# Fitting a minibinder to a DUF1801 protein

The starting design is a helical minibinder of 88 residues. It lays its third helix across a hydrophobic patch on the target, a DUF1801 domain-containing protein from a Flavobacteriales bacterium.

Target: MVINNKSSVNRISKKIAFEFVLEALISLDPIVKPMFGCHAIYVEEKIIFMLRNRESEPYDNGVWLATSPQYHTSLERELPSMRSIKLFGGGKTKWQNIPMEADDFEESVFKACEMVLNRDI

Starting design: QRLRLLFRRLIRLLDLLRREGFRVPRSAVERVFNYIDNRASDDEDGVVDVFMFAFLALSEDNDEMENFFSREFADADDDEILEFLRRQ

Predicted complex (target, then binder):
Amino acid sequence: MVINNKSSVNRISKKIAFEFVLEALISLDPIVKPMFGCHAIYVEEKIIFMLRNRESEPYDNGVWLATSPQYHTSLERELPSMRSIKLFGGGKTKWQNIPMEADDFEESVFKACEMVLNRDI
Amino acid sequence: QRLRLLFRRLIRLLDLLRREGFRVPRSAVERVFNYIDNRASDDEDGVVDVFMFAFLALSEDNDEMENFFSREFADADDDEILEFLRRQ
Repeated sequence: MVINNKSSVNRISKKIAFEFVLEALISLDPIVKPMFGCHAIYVEEKIIFMLRNRESEPYDNGVWLATSPQYHTSLERELPSMRSIKLFGGGKTKWQNIPMEADDFEESVFKACEMVLNRDI
Repeated sequence: QRLRLLFRRLIRLLDLLRREGFRVPRSAVERVFNYIDNRASDDEDGVVDVFMFAFLALSEDNDEMENFFSREFADADDDEILEFLRRQ
């Protein structure tokens, strides 16, 4: 079986976008996995975020949230800059984006992290 | 160089998932194909975005498929992803 642990030396040039997210989630012991030019954030073996800052499709750069449908109304209220992902054709899907370009980007991401800590996402 | 390469690589991905025992919902496949058809750009950077879209769309609510993708494509750069799929 091929394990997904590769030498970190071979990936020195891959920087974690929006690394402050890891500090905000530190009490949950998050695991970071590089994936598709982004970084997936796992808590308790469930992916909760994708951290995306790529030159391709920059409209979709930001912190992508793995959301539950039951929380979409409260998420939209608490995170007014959260928007659908153009790469996914838009719409209310599991994955929603707090865009990097939002004026309240960092504030919104900290709020999303609080909602993860409270299991309200 | 229209989009034929991307469609071929997607087909190889679907064949890989089928060989691994996954059932791939038709609606998820249609979303990925519609995404590829509607792309404004078909440059090489877009290949990774297509496969990330395919990963998240195909593995939505399927933890086993998500884990398979995470295991197979963790730490992979664009060239490594393309090489892996070419070998399939």

Binder V48, F51, M52, F55, F73 and I81 gather around F36, on a target loop. Binder L56 rests on target W64, F88 and W95, and binder D49 forms salt bridges with target R52 and R54.

However believable, the structures and binding effects here are all computed, not measured. Every mutation is in the binder, and each variant is made from and compared with the running best, initially the starting design.

## Helices 3 and 4 and their loops

Problem: Binder F55 packs on target M35 and F36, E60 lies against target K94, and A74 grazes target P34. What does F55L+E60S+A74T do?

Solution: Predicted affinity is lower, and the variant has no reliable pose. Losing the ring at 55 may cost packing, but the mutations cannot be judged separately.

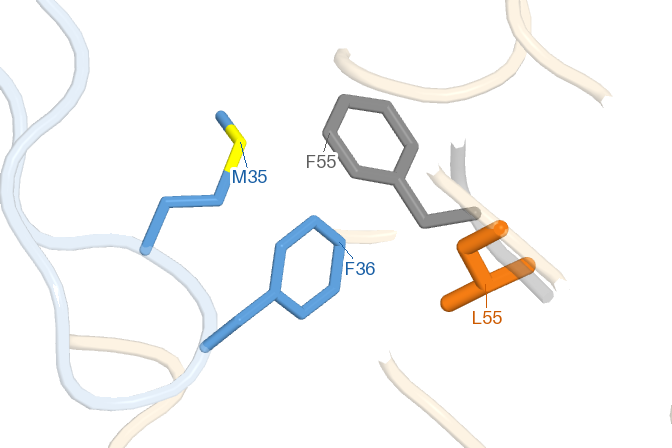
F55L near target M35 and F36, with the old side chain gray, the new one orange and target residues blue. These views use one predicted model apiece and draw its polar contacts as dashes; the text counts only contacts that most of the models share.

Problem: Binder E66 only brushes target Y42, as A74 does target P34. How does E66L+A74S fare?

Solution: Computed binding is about unchanged, so the starting design stays. L66 packs on target M35 and I47, while S74 still grazes P34. Added hydrophobic contact need not bring a gain.

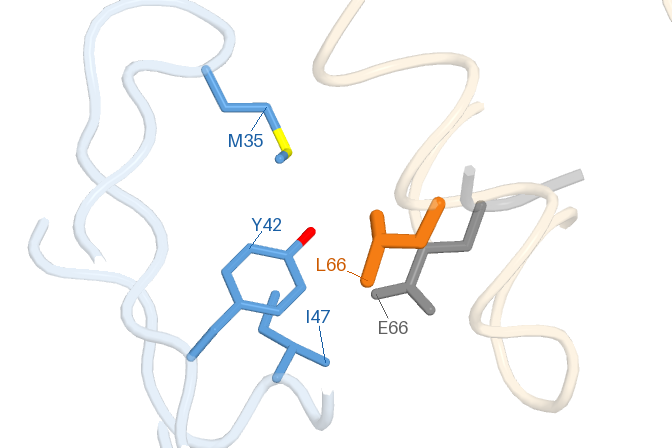
E66L with target M35, Y42 and I47.

Problem: Binder A76, in a loop, has no lasting contact with the target. Does A76K matter?

Solution: The variant is predicted to bind better and becomes the running best. K76 merely skims target P34, but binder E66 gains a salt bridge to target K94, S70 packs on target Y42, and D78 hydrogen-bonds to the backbone of target G37. The effect is probably indirect.

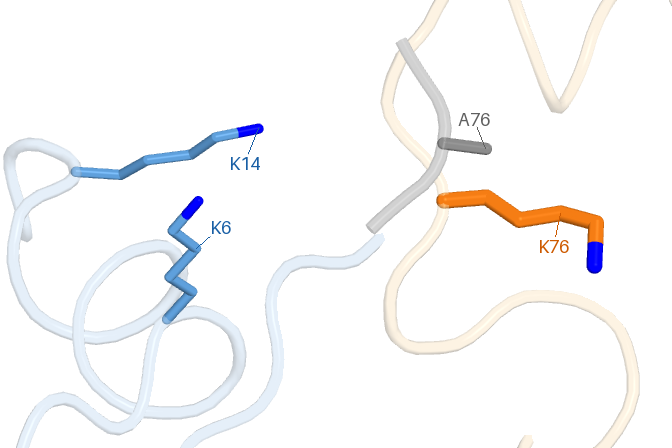
A76K with target K6 and K14.

Problem: Binder R31 grazes target F88 and T93, F55 packs on target M35 and F36, and S70 touches and hydrogen-bonds to target Y42. What follows from R31H+F55Y+S70H?

Solution: The modelled interaction gets stronger, and all three are carried forward. H31 has no steady contact, Y55 additionally reaches target M50, and H70 keeps the hydrogen bond while also packing on target M35 and I47. Fuller packing plausibly outweighs the loss of binder D63's salt bridge to target K46.

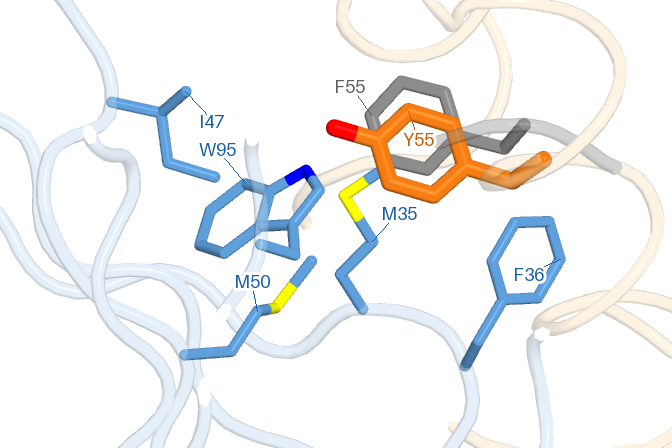
F55Y with target M35, F36, I47, M50 and W95.

## Around target F36 and L87

Problem: Binder D49 pairs with target R52 and R54 and hydrogen-bonds to target S56, while L56 sits against target W64, F88 and W95. What about D49S+L56Y?

Solution: Predicted affinity is far lower, with no trustworthy pose. Serine lacks the charge to pair with arginine, and tyrosine may crowd the aromatic pocket; either could be responsible.

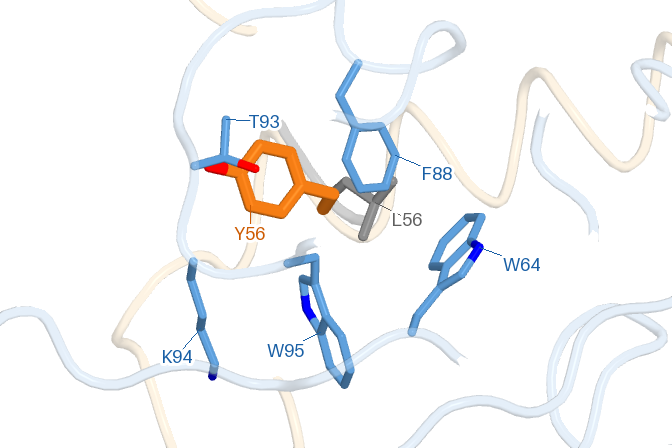
L56Y with target W64, F88, T93, K94 and W95.

Problem: Binder F73 packs on target F36. What does the added hydroxyl of F73Y do?

Solution: Computed binding goes down sharply, and the pose becomes uncertain. This mutation acts alone, suggesting that the site lacks room or a polar partner for the hydroxyl.

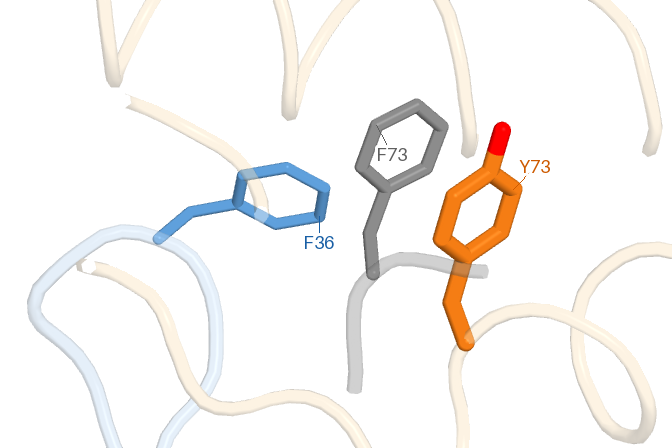
F73Y beside target F36.

Problem: Binder Y35 rests on target L87, F51 on target F36, and A74 on target K33. How does Y35R+F51L+A74V compare?

Solution: It is predicted to bind much worse. R35 still touches L87 and hydrogen-bonds to its backbone, L51 stays on F36, and V74 adds target M35. But the pose shifts, taking binder F53 off L87 and V48 off target R54. The new contacts may come at the expense of overall fit.

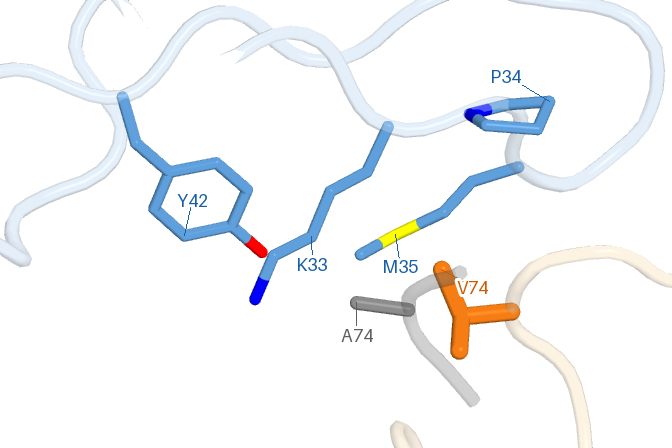
A74V with target K33, P34, M35 and Y42.

Problem: Binder Y35 and A74 still lie against target L87 and K33, respectively, and D77 has no steady partner. What does Y35W+A74H+D77N bring?

Solution: The modelled interaction gets much weaker, and no dependable pose emerges. Extra bulk at 35 or 74 could obstruct the fit, though that remains a guess.

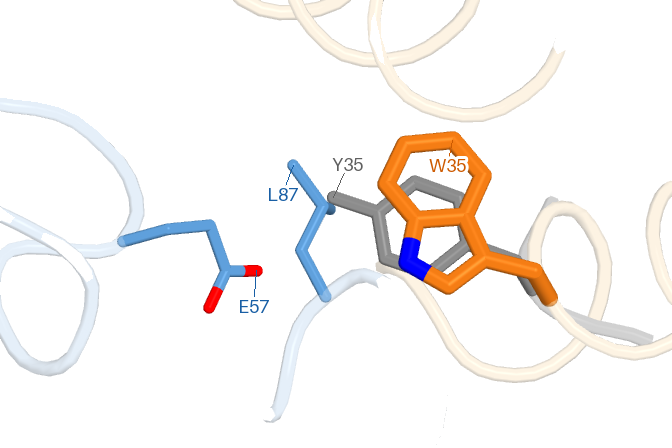
Y35W with target E57 and L87, the variant laid onto the earlier design's pose.

Problem: Binder R39 touches target K86 despite their like charges, and E66 forms a salt bridge with target K94. What happens with R39N+E66I?

Solution: Predicted affinity is far lower, and the binder's placement is unclear. Isoleucine cannot keep the salt bridge. Leucine was tolerated here before that bridge formed, so the lost pairing, isoleucine's branched shape or R39N could each be the cause.

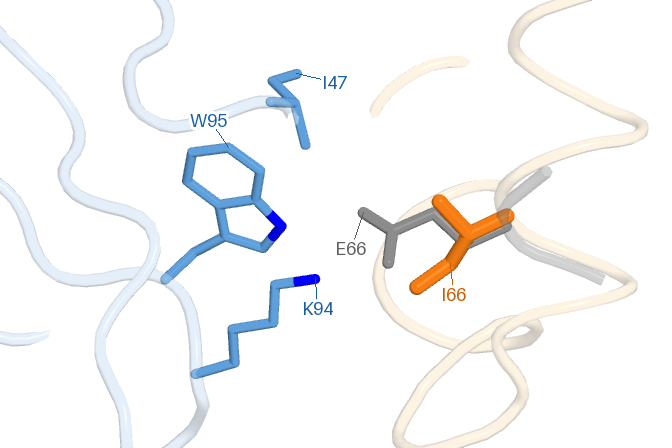
E66I with target I47, K94 and W95, the variant laid onto the earlier design's pose.

Problem: Binder Y55 covers target M35, F36 and M50, and F73 also meets F36. What is the effect of Y55Q+F73T?

Solution: Computed binding goes down steeply, without a credible pose. Swapping both rings for smaller polar groups probably leaves the hydrophobic patch poorly covered.

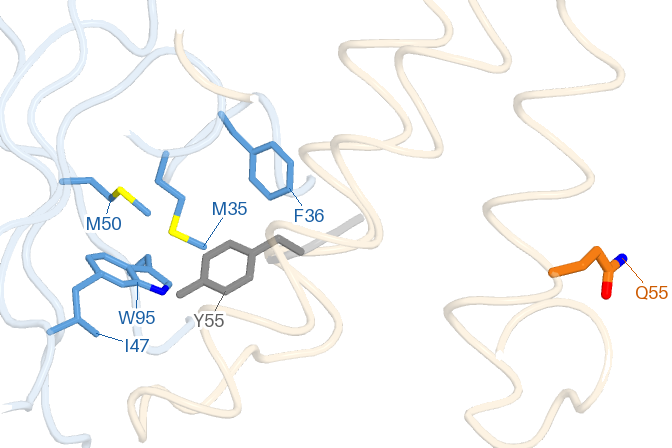
Y55Q with target M35, F36, I47, M50 and W95, the variant laid onto the earlier design's pose.

Problem: Binder H70 packs on target M35, Y42 and I47 and hydrogen-bonds to Y42. How does H70M fare?

Solution: The variant is predicted to bind worse. M70 lies against target K33 and M35, leaving Y42 and I47. Binder Y55 and E66 now hydrogen-bond to Y42, but D45 loses its hold on target R54. Histidine's compact, polar ring seems the better match.

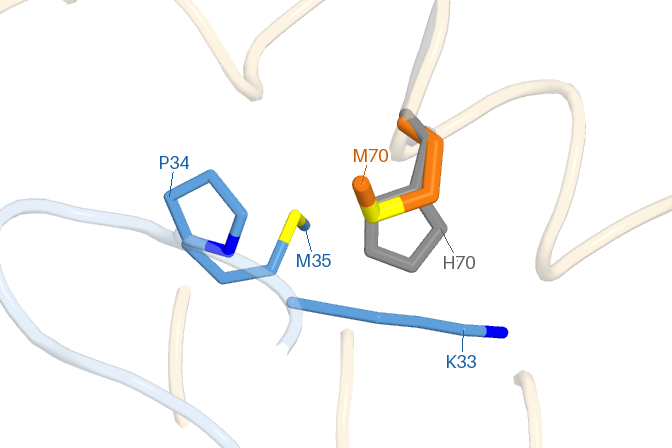
H70M with target K33, P34 and M35, the old binder laid onto the new pose.

Problem: Binder F51 leans on target F36. What does F51L do by itself?

Solution: Predicted affinity is higher, making this the running best. L51 keeps the contact, and binder R39 leaves the like-charged target K86. Leucine may fit more comfortably among the side chains ringing F36. The earlier decline with Y35R+F51L+A74V therefore probably involved the other mutations.

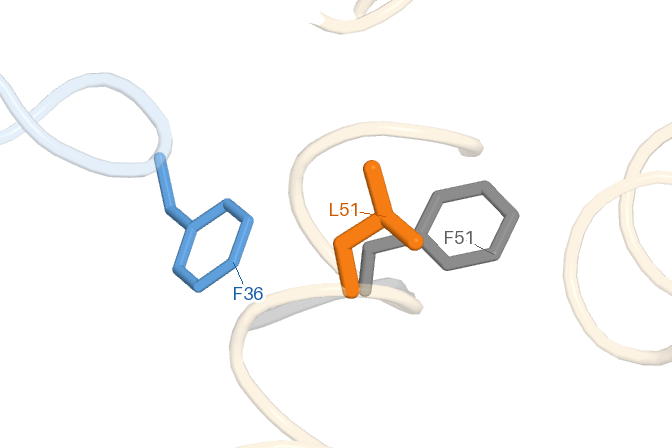
F51L beside target F36.

## The charged rim and neighbouring core

Problem: Binder E60 now rests on target T93. What changes with E60H?

Solution: The modelled interaction gets weaker. H60 packs on and hydrogen-bonds to target K94, but binder E66 loses its salt bridge to that lysine, and H70 leaves target I47. The new contact may displace more useful ones.

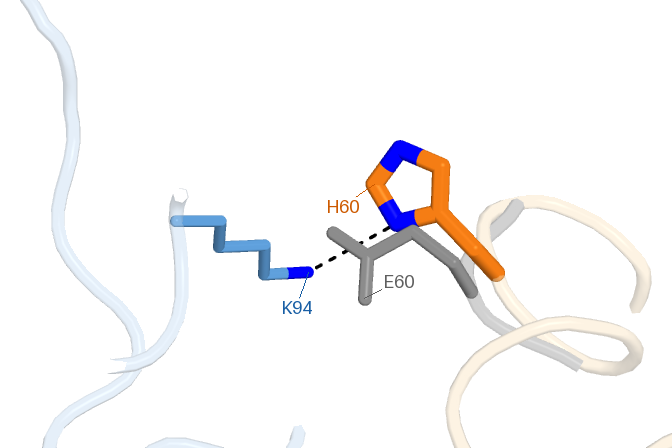
E60H beside target K94, the old binder laid onto the new pose.

Problem: Binder R39 grazes target E57, M52 nestles among target F36, C38, M50 and W64, and E60 touches target T93. How about R39W+M52W+E60N?

Solution: It is predicted to bind far worse and finds no convincing pose. A rigid tryptophan may not fit where flexible methionine does, although the other mutations could contribute.

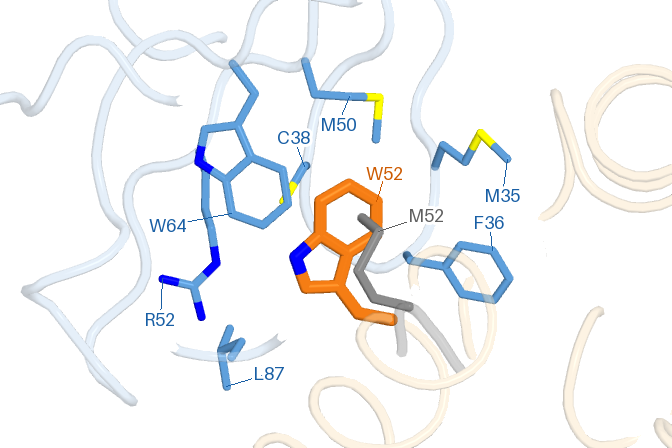
M52W with target M35, F36, C38, M50, R52, W64 and L87.

Problem: Binder D45 hydrogen-bonds through its backbone to target R54, D49 engages target R52, R54 and S56, and M52 occupies the same pocket. What does D45R+D49S+M52W give?

Solution: Computed binding goes down a long way, with the pose in doubt. Besides possible crowding at 52, the variant removes acids and adds a positive charge near the target's arginines, which is likely unfavorable.

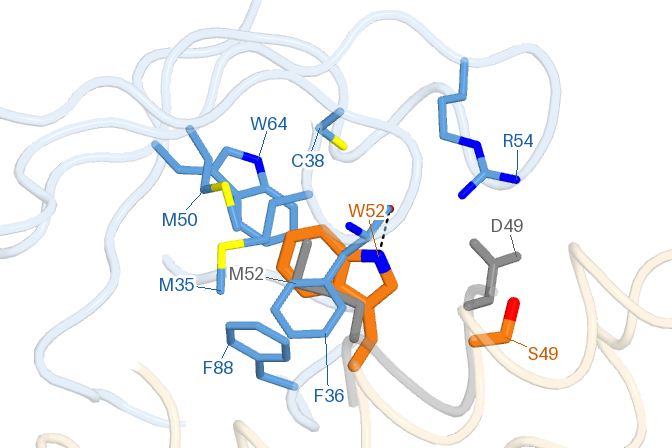
M52W and D49S with target M35, F36, C38, M50, R54, W64 and F88.

Problem: Binder L51 touches target F36, E66 pairs with target K94, and D75 packs on target K33 while making a backbone-to-backbone hydrogen bond with target P34. Where does L51F+E66D+D75L lead?

Solution: Predicted affinity is lower. The pose moves: F51 stays on F36, D66 turns to target Y42 as binder E60 takes over K94, and L75 has no lasting contact. Undoing F51L and losing the backbone bond may both count.

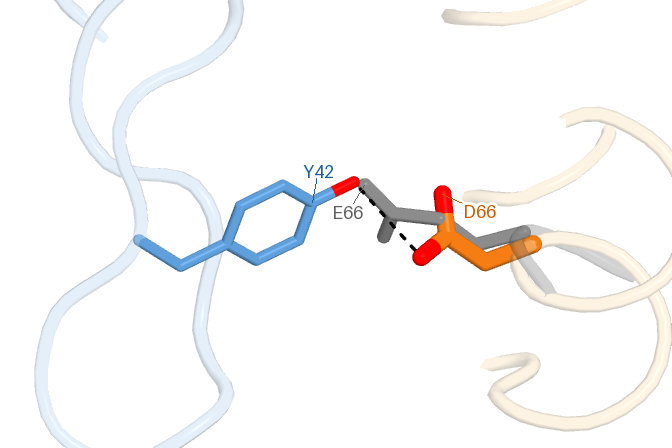
E66D beside target Y42, the old binder laid onto the new pose.

## Loops and flanking helices

Problem: Binder D75 still contacts target K33 and P34, while E83 has no steady partner. What does D75G+E83D do?

Solution: Computed binding goes up, and both mutations join the running best. G75 gives up K33 but keeps the backbone bond to P34; D83 stays out of contact. Glycine may relax the loop, though the contacts do not explain the gain.

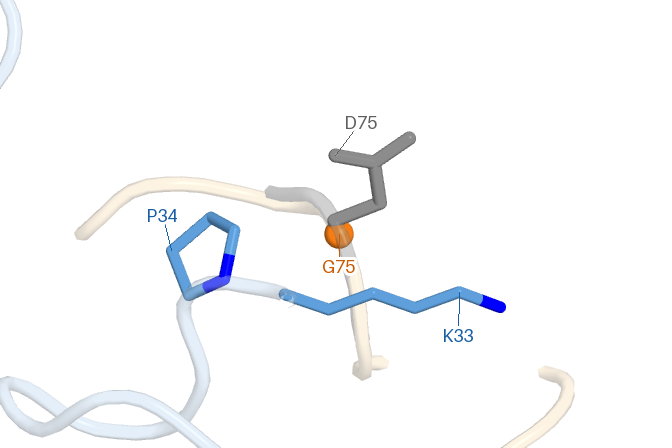
D75G with target K33 and P34.

Problem: Binder P25 makes no steady contact, Y35 packs on target L87, and F53 on target L87 and F88. How does P25S+Y35F+F53V compare?

Solution: The variant is predicted to bind better and takes over as the running best. S25 remains uninvolved, while F35 and V53 keep their partners. Binder H31 gains a hydrogen bond to the backbone of target F88, and E60 reaches target K92. Trimmer side chains may let the helices settle closer.

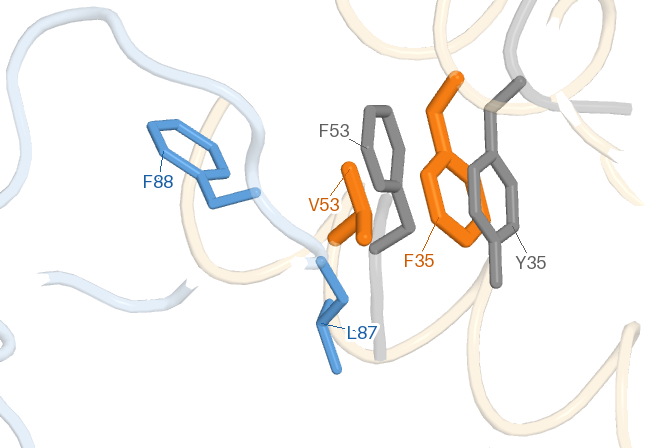
F53V and Y35F with target L87 and F88.

Problem: Binder D49 binds target R52, R54 and S56, A74 touches target K33, and I81 packs on target F36. What comes of D49E+A74P+I81A?

Solution: The modelled interaction gets far weaker, and no pose is reliable. Glutamate keeps the charge but may overreach, proline may distort the loop, and alanine offers F36 less surface. Their shares are unknown.

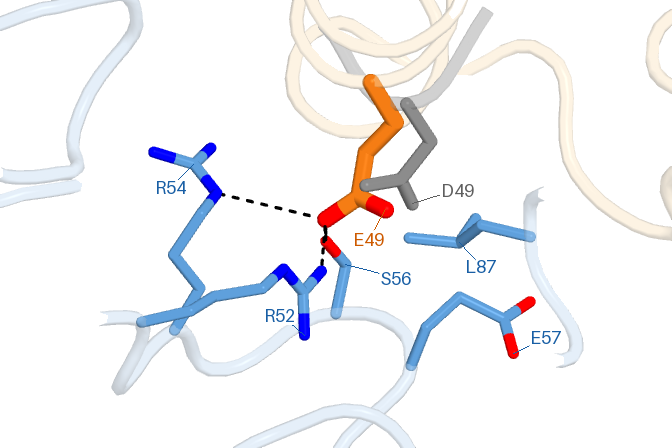
D49E with target R52, R54, S56, E57 and L87.

## What the target wants

The best design overall carries P25S+R31H+Y35F+F51L+F53V+F55Y+S70H+D75G+A76K+E83D. It is predicted to bind far better than the start, with a confidently modelled interface.

Final design: QRLRLLFRRLIRLLDLLRREGFRVSRSAVEHVFNFIDNRASDDEDGVVDVLMVAYLALSEDNDEMENFFHREFAGKDDDEILDFLRRQ

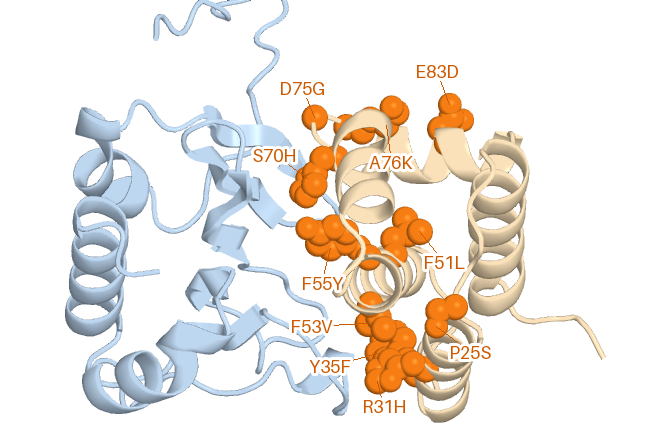
The whole final complex, target pale blue and binder pale orange, with side chains that differ from the start as orange spheres.

The predictions favor a close hydrophobic collar around target F36, built from binder V48, L51, M52, Y55, F69, F73 and I81. Single mutations support leucine over phenylalanine at 51 and phenylalanine over tyrosine at 73. Combined mutations suggest keeping a flexible side chain at 52 and a ring at 55. Nonpolar binder F35, V53 and L56 cover the neighbouring patch of target L87, F88, W64 and W95.

At the rim, the predictions favor binder D49 facing target R52 and R54, E60 and E66 near target K92 and K94, and the hydrogen-bonding ring of H70 against target Y42. Small binder residues at 74 and 75 accompany the backbone bond to target P34, and lysine at 76 seems to help indirectly.

The predictions argue against a hydroxyl at binder position 73, methionine at 70 and histidine at 60. Less certainly, since these were tried only in combination, they discourage replacing D49 or adding bulk at 52, 56 or 74.